The target was a CARD domain-containing protein from Branchiostoma.

Target sequence: MKDSLLQILQLHRLDLVVNLSYNIDTVVDYLYRGEVITREEKDTIICHGRQEDRVKCLLDILETKDDDAFYDFRDILVKTGPPHLPLLLDGKTCVSSDQSSKTTGKS

Starting minibinder: QNILNMSLEELKEWFKKQGKNGVKEFFKEIEKELGKKIFKKIMKKRDPEVVKKNLQKVAEEDPDIAVKNMLSYIEYFKAELLKELNQ

Predicted complex (target, then binder):
């Protein structure tokens, strides 16, 4: 996929690992049924015992795919999980956005 | 109190008071505030049974993440309700 989409996935990797771990098998099943991943790729993902490792494996596989796989993944997050997860893929998280406000707060 | 207007802390306290059916009660409270027709229309983009099942699994394993997810749903439903009322 193009570099801008890769950067979005890489920027949010830790958040995706944490927030997808609990429903990773659902997401994998939707990706497989939607023909985004092959049966062999699905089997590789679910072979990991830890759910976090399944998410990491899925993300690594997605980064090898085309731009359509990114958008299909985003749509699956809309269908299956909380609405803030697909928003990470839009680049609208609380990362240092130049969207309008300068953040003036110190910790 | 209207669940759509709860803060994070209010939602944490509300969820603690729920029994094993807390996720089910959460969506029931949202449906109550929206009405069945609007709730069903808004949930149409999602798989409602899958959404509820996944939130229940999160709630059993990490209640703090579950409450953050519930707040995410609240913000989404509020935005969609405004769209429906502005038609």
């Amino acid at each position: 996929m193009k570099d801008s989409l890769l950067q979005i996935l890489q920027l949010h990797r830790l958040d995706l690992v944490v927030n997808l771990s609990y429903n990773i098998d659902t997401v994998v099943d939707y990706l497989y049924r939607g023909e985004v991943i092959t049966r062999e790729e699905k089997d590789t993902i679910i072979c990991h015992g830890r759910q976090e490792d399944r998410v990491k494996c899925l993300l690594d596989i997605l980064e090898t795919k085309d731009d359509d796989a990114f958008y299909d993944f985003r749509d699956i997050l809309v269908k299956t999980g909380p609405p803030h997860l697909p928003l990470l893929l839009d680049g609208k998280t609380c990362v240092s956005s130049d969207q309008s406000s300068k953040t003036t707060g110190k910790s | 109190q209207n669940i759509l207007n709860m803060s994070l802390e209010e939602l944490k306290e509300w969820f603690k008071k729920q029994g094993k059916n807390g996720v089910k009660e959460f969506f029931k409270e949202i449906e109550k505030e929206l009405g069945k027709k609007i709730f069903k229309k808004i949930m149409k983009k999602r798989d409602p049974e899958v959404v509820k099942k996944n939130l229940q699994k999160v709630a059993e394993e990490d209640p703090d993440i579950a409450v953050k997810n519930m707040l995410s749903y609240i913000e989404y439903f509020k935005a969609e309700l405004l769209k429906e009322l502005n038609q």

All structures and binding outcomes here are predictions, with no experimental measurements behind them.

## Trial 1: D62->K, Y73->Q

Introducing D62->K and Y73->Q into the binder sharply lowered its predicted affinity. Loop residue D62 had rested against target Y22, while Y73, in helix 5, had covered target P82 and P83 and hydrogen-bonded to the G81 backbone. The variant could not be placed reliably. Losing an aromatic ring, a good partner for proline, may have contributed. The starting sequence remained the working design.

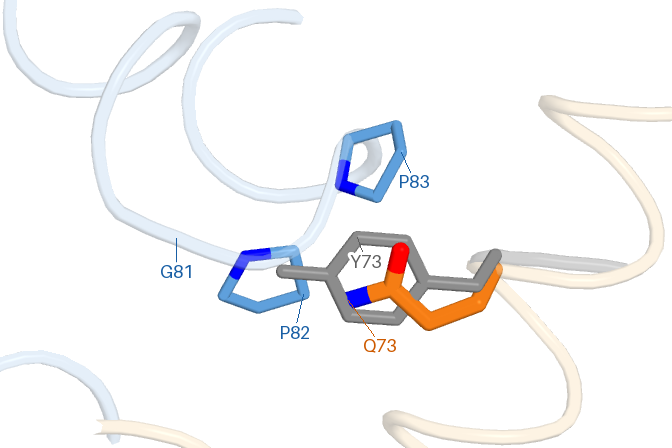
Y73->Q overlaid on the earlier pose near target G81, P82 and P83, with the old side chain gray, the new one orange and target residues blue. Only one of the repeated predictions is pictured each time, with dashes for its possible hydrogen bonds; the text counts only contacts that most of the models share.

## Trial 2: R46->E, Y73->M

By the model's reckoning, the variant with R46->E and Y73->M was a far weaker binder than the working design. Loop residue R46 had hydrogen-bonded to the backbone of target V78 and leaned on P83. No dependable pose emerged. Glutamate cannot donate a hydrogen bond to a backbone carbonyl, and methionine lacks tyrosine's ring and hydroxyl, so either substitution could have hurt.

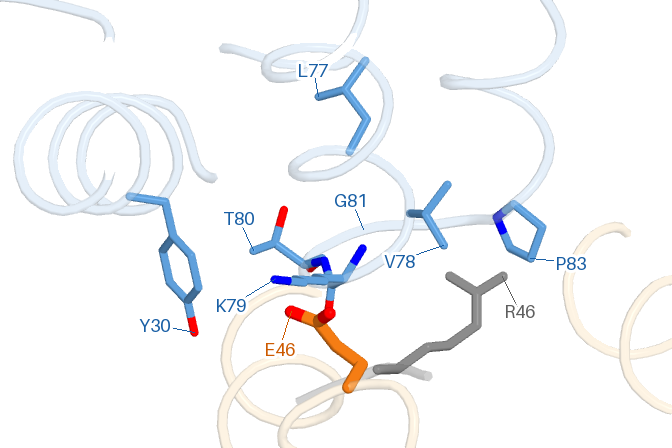
R46->E superimposed on the earlier pose, near target V78, K79 and P83.

## Trial 3: S72->I, Y76->V

Compared with the working design, S72->I with Y76->V was predicted to reduce affinity. In helix 5, S72 had hydrogen-bonded to the backbone and side chain of target H84, and Y76 had lain against target P83. The new arrangement was uncertain, but removing the serine hydroxyl and the broad tyrosine ring plausibly loosened this patch.

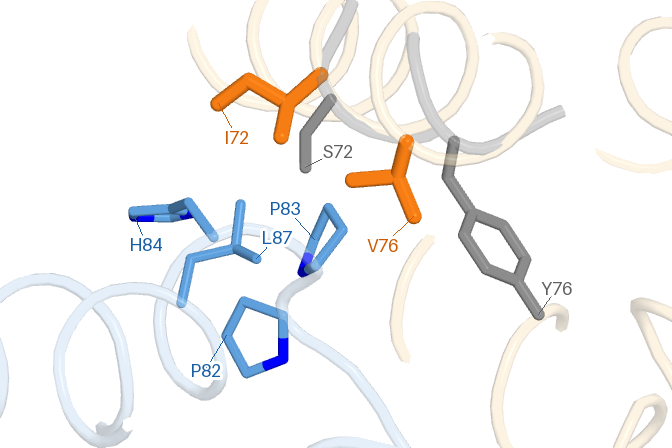
S72->I and Y76->V beside target P82, P83, H84 and L87.

## Trial 4: D47->V, N54->K

Together, D47->V and N54->K pushed predicted binding steeply downward. Binder D47 had hydrogen-bonded to target Y30 and, backbone to backbone, to K79. N54, in helix 4, had touched target N23 and hydrogen-bonded to T26 and the T80 backbone. The variant had no settled placement. Valine has no polar side-chain group, and lysine probably could not reproduce asparagine's compact bridge.

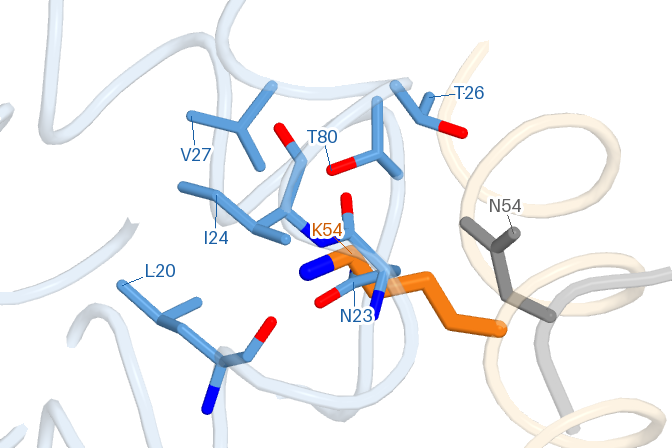
N54->K laid onto the earlier pose, near target N23, T26 and T80.

## Trial 5: E61->Y, S72->T

The mutant carrying E61->Y and S72->T showed greatly diminished computed binding. Binder E61 had lain against target Y22. Threonine retained a hydroxyl at position 72, but its extra methyl group might have crowded target H84. Without a trustworthy pose, the contacts could not explain the size of the loss.

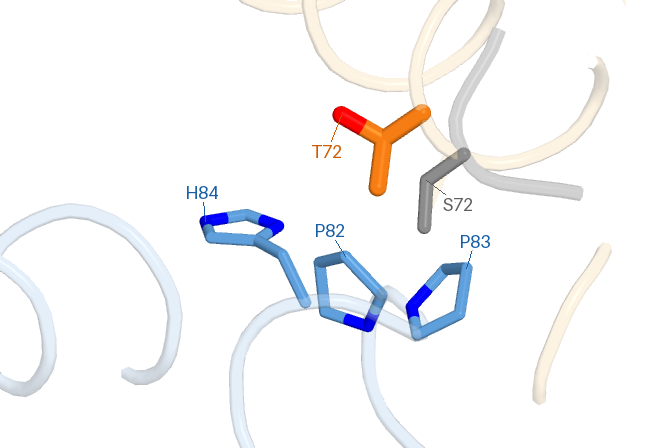
S72->T beside target P82, P83 and H84.

## Trial 6: R46->L, D47->Q

Introducing R46->L and D47->Q lowered the binder's predicted affinity. Q47 preserved the hydrogen bonds to target Y30 and K79 and packed against both residues. L46, however, only grazed target V78 and K79, without arginine's hydrogen bond. Binder N54 and Y73 also lost their bonds to the backbones of target T80 and G81, respectively, suggesting that changes in this loop could unsettle the wider interface.

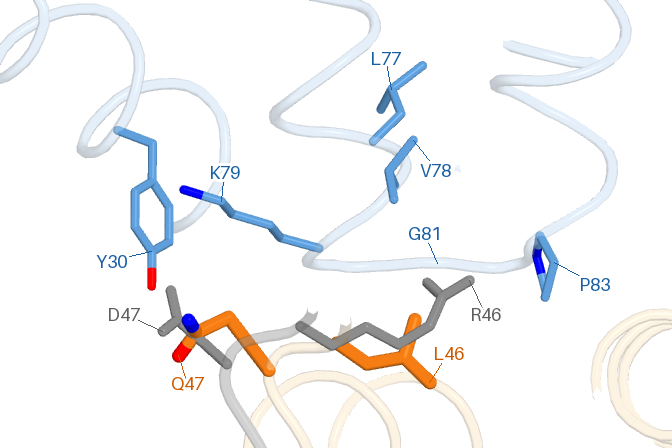
R46->L and D47->Q near target Y30, V78, K79 and P83.

## Trial 7: R46->L, E61->Y

The variant with R46->L and E61->Y was modelled as a weaker binder than the working design. Binder Y61 still met target Y22, but L46 again made only glancing contact, and N54 and Y73 lost the same hydrogen bonds as in trial 6. That repetition pointed to the shared leucine, although it was never tested alone.

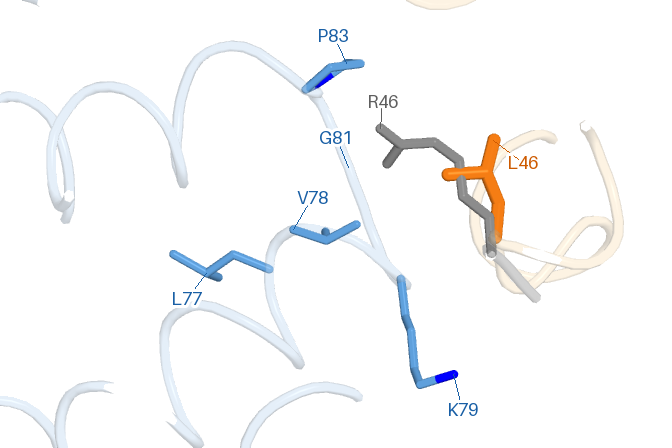
R46->L beside target V78, K79 and P83.

## Trial 8: V50->Q, N54->L

Relative to the working design, V50->Q with N54->L was predicted to reduce affinity. Both helix 4 residues had met target T80, the valine through packing and the asparagine through a hydrogen bond. Their replacements could not be located with confidence. Reversing the polar and nonpolar character of these positions may have mismatched the surface around target T26 and T80.

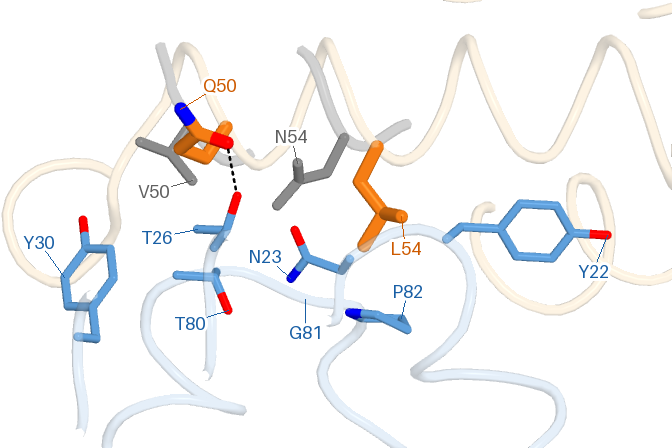
N54->L and V50->Q near target N23, T26, Y30 and T80.

## Trial 9: R46->W, V58->L

R46->W and V58->L drove expected binding far downward. V58, in helix 4, had sat against target Y22, and R46 had reached the target V78 backbone. No clear binding mode remained. A rigid indole may have fitted poorly where flexible arginine had been, or the longer leucine may have crowded target Y22.

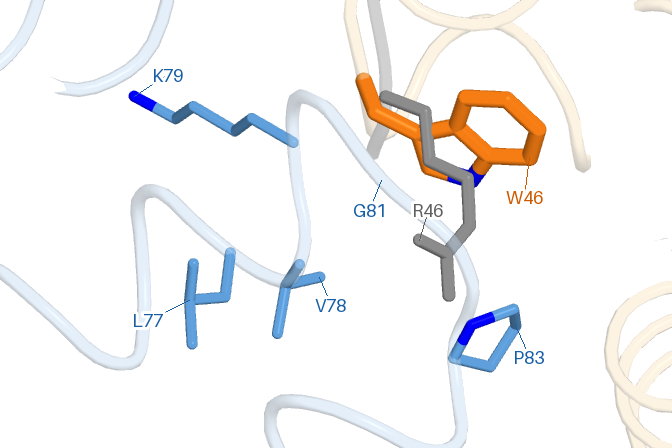
R46->W overlaid on the earlier pose, near target V78, K79 and P83.

## Trial 10: V58->I, S72->G

For the mutant with V58->I and S72->G, predicted binding was much diminished. Isoleucine added bulk at a position facing target Y22. Glycine removed the side chain that had engaged target H84, and it also tends to destabilize helices. Either change could have mattered, but the variant's position on the target was unresolved.

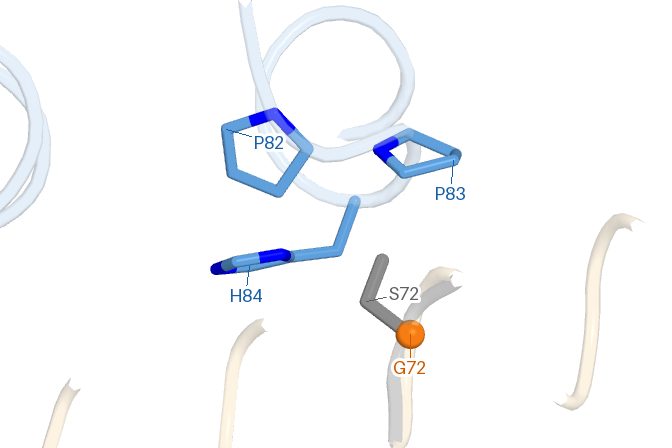
S72->G superimposed on the earlier pose, beside target P82, P83 and H84.

## Trial 11: E29->K, N69->E

Introducing E29->K and N69->E into the binder raised its predicted affinity. Position 29, in helix 2, had no persistent target contact before or after. E69, in helix 5, rested on target P82 as asparagine had. These contacts did not explain the gain, though altered charge distribution or glutamate's greater helix preference might have helped. Both substitutions entered the working design.

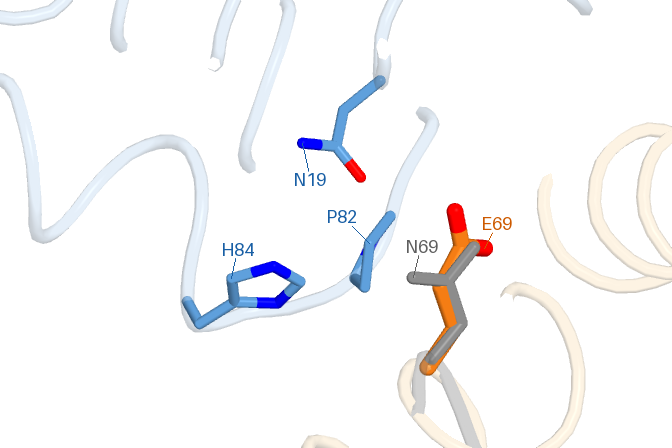
N69->E near target N19, P82 and H84.

## Trial 12: I65->V, E69->L

By the model's estimate, the variant with I65->V and E69->L bound far more weakly than the new working design. Binder I65 had touched target Y22, and E69 had touched target P82. No reliable complex was obtained. Valine shortened one helix 5 side chain and leucine removed the charge of the other, and this trial could not separate their effects.

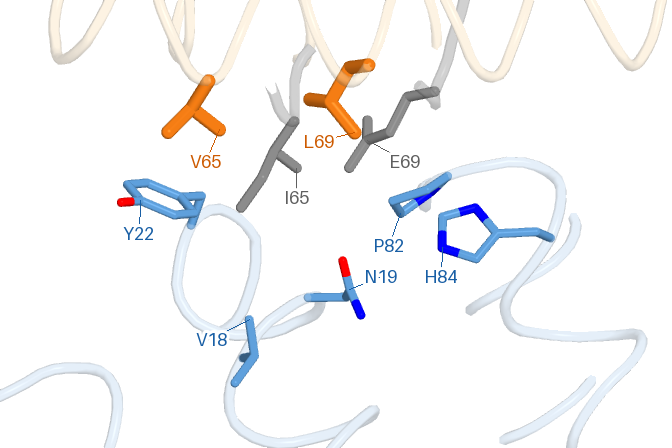
E69->L and I65->V near target N19, Y22, P82 and H84.

## Trial 13: R46->H, K57->W

Against the working design, R46->H with K57->W was predicted to reduce affinity severely. In that design, R46 packed against target V78, and K57, in helix 4, hydrogen-bonded to the backbone of target Y22. The variant's placement was uncertain. Both substitutions exchanged long, positively charged side chains for rings, which perhaps could not reach the same sites.

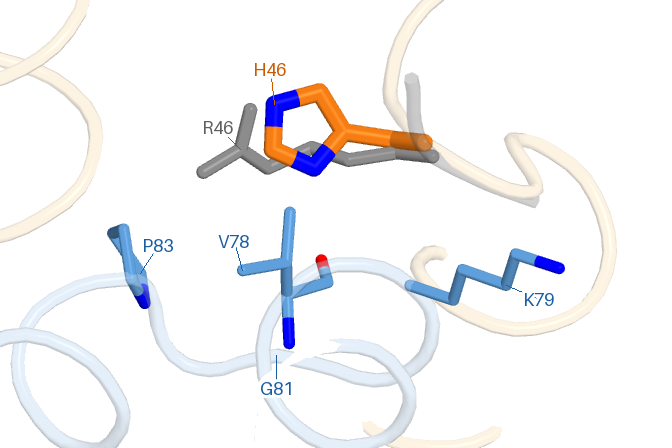
R46->H beside target V78, K79, G81 and P83.

## Trial 14: R46->Y, E69->Q

R46->Y and E69->Q sent modelled binding sharply downward. The new side chains still met target V78 and P82, respectively, but contacts disappeared elsewhere. Binder D47 lost its hydrogen bond to target Y30, binder D62 left target Y22, and binder S72 lost its bond to the target H84 backbone. Local packing had apparently been kept at the expense of the overall fit.

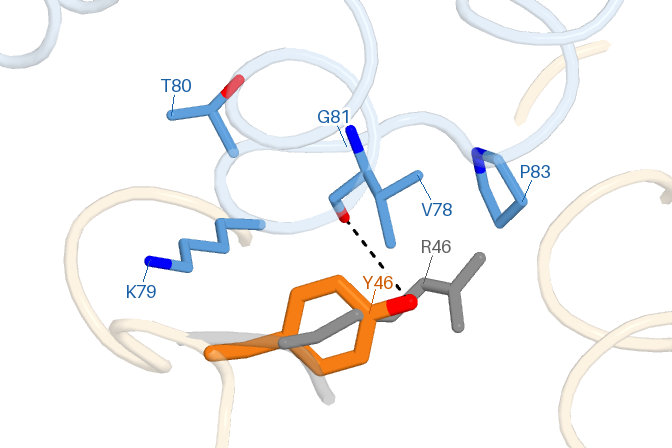
R46->Y near target V78, K79, T80 and P83.

## Trial 15: E69->Y, Y73->S

The mutant bearing E69->Y and Y73->S had greatly diminished predicted binding. Both original residues had rested on target P82, and the variant found no convincing pose. Serine was probably too short to cover the target prolines or reach the G81 backbone, and a tyrosine one helical turn away evidently did not compensate.

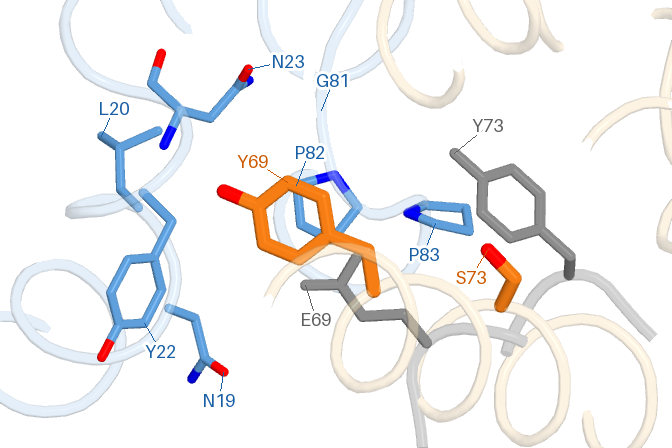
E69->Y and Y73->S near target Y22, G81, P82 and P83.

## Trial 16: N54->D, E69->D

Introducing N54->D and E69->D lowered the binder's computed affinity. D54 still touched target N23 but lost the hydrogen bonds to N23, T26 and the T80 backbone. D69 stayed against target P82, while binder D62 lost contact with target Y22. Aspartate resembles asparagine in shape but lacks its side-chain donor, a likely contributor to the loss.

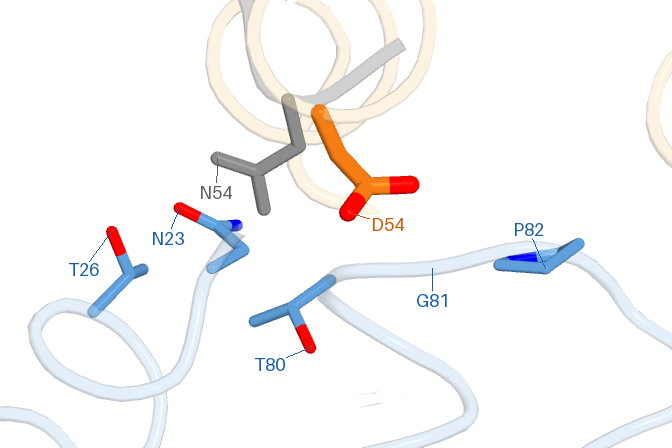
N54->D beside target N23, T26 and T80.

## Trial 17: R46->K, D47->E

By the model's reckoning, the variant with R46->K and D47->E was a stronger binder than the working design. K46 hydrogen-bonded to the backbone of target V78, where arginine had by then only packed. E47 exchanged the hydrogen bond to target Y30 for packing and kept the backbone bond to K79. A flexible, positive donor appeared to suit position 46, though neither substitution was isolated. Both were carried forward.

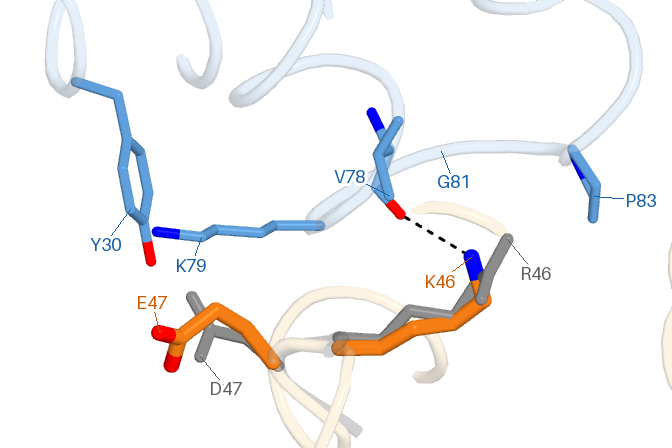
R46->K and D47->E near target Y30, V78, K79 and P83.

## Trial 18: S7->T, I65->V

Compared with the working design, S7->T with I65->V was predicted to enhance affinity. Loop position 7 made no lasting target contact in either form, and V65 met target Y22 as isoleucine had, so the contacts left the gain unexplained. Valine's acceptance here suggested that E69->L had been the main problem in trial 12, although the backgrounds differed. Both new substitutions were kept.

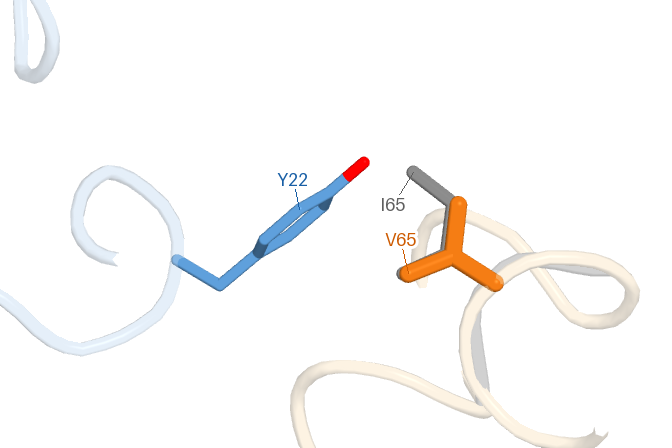
I65->V beside target Y22.

## The resulting design

The best design came from trial 18 and was predicted to bind far better than the start, with a confidently modelled interface. It carried S7->T, E29->K, R46->K, D47->E, I65->V and N69->E.

Final sequence: QNILNMTLEELKEWFKKQGKNGVKEFFKKIEKELGKKIFKKIMKKKEPEVVKKNLQKVAEEDPDVAVKEMLSYIEYFKAELLKELNQ

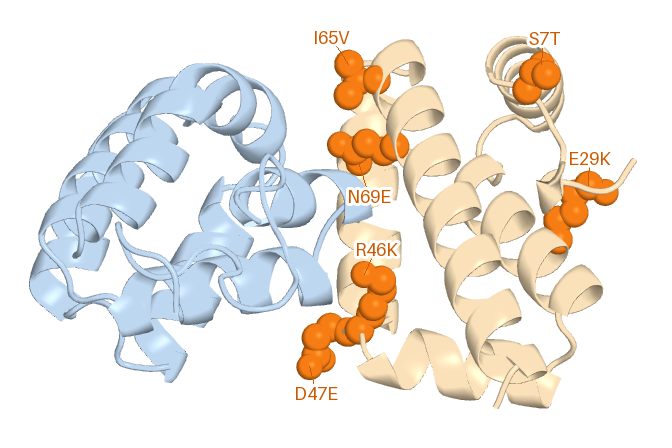
The final complex, with the target pale blue, the binder pale orange and side chains that differ from the start as orange spheres.

## What the predictions favored

The predictions favored a binder that followed target V78 through H84, hydrogen-bonding to its backbone and covering its prolines. In the binder's loop, this meant a flexible, positive residue at 46 and an acidic one at 47, best as lysine with glutamate. In helix 4, V50 and V51 packed against target T80, while the N54 amide bridged target T26 and T80. In helix 5, the preferred residues were a small serine at 72 for target H84, glutamate at 69 beside target P82, and tyrosines at 73 and 76 over the prolines. Binder V58, E61, D62 and V65 gathered around target Y22.

Because substitutions came in pairs, individual preferences remained inferences. The disfavored variants put rings, leucine or glutamate at binder position 46, replaced N54, S72, Y73 or Y76, enlarged V58, or moved away from glutamate at 69. Even close replacements, such as threonine at 72 or aspartate at 54, accompanied weaker predicted binding.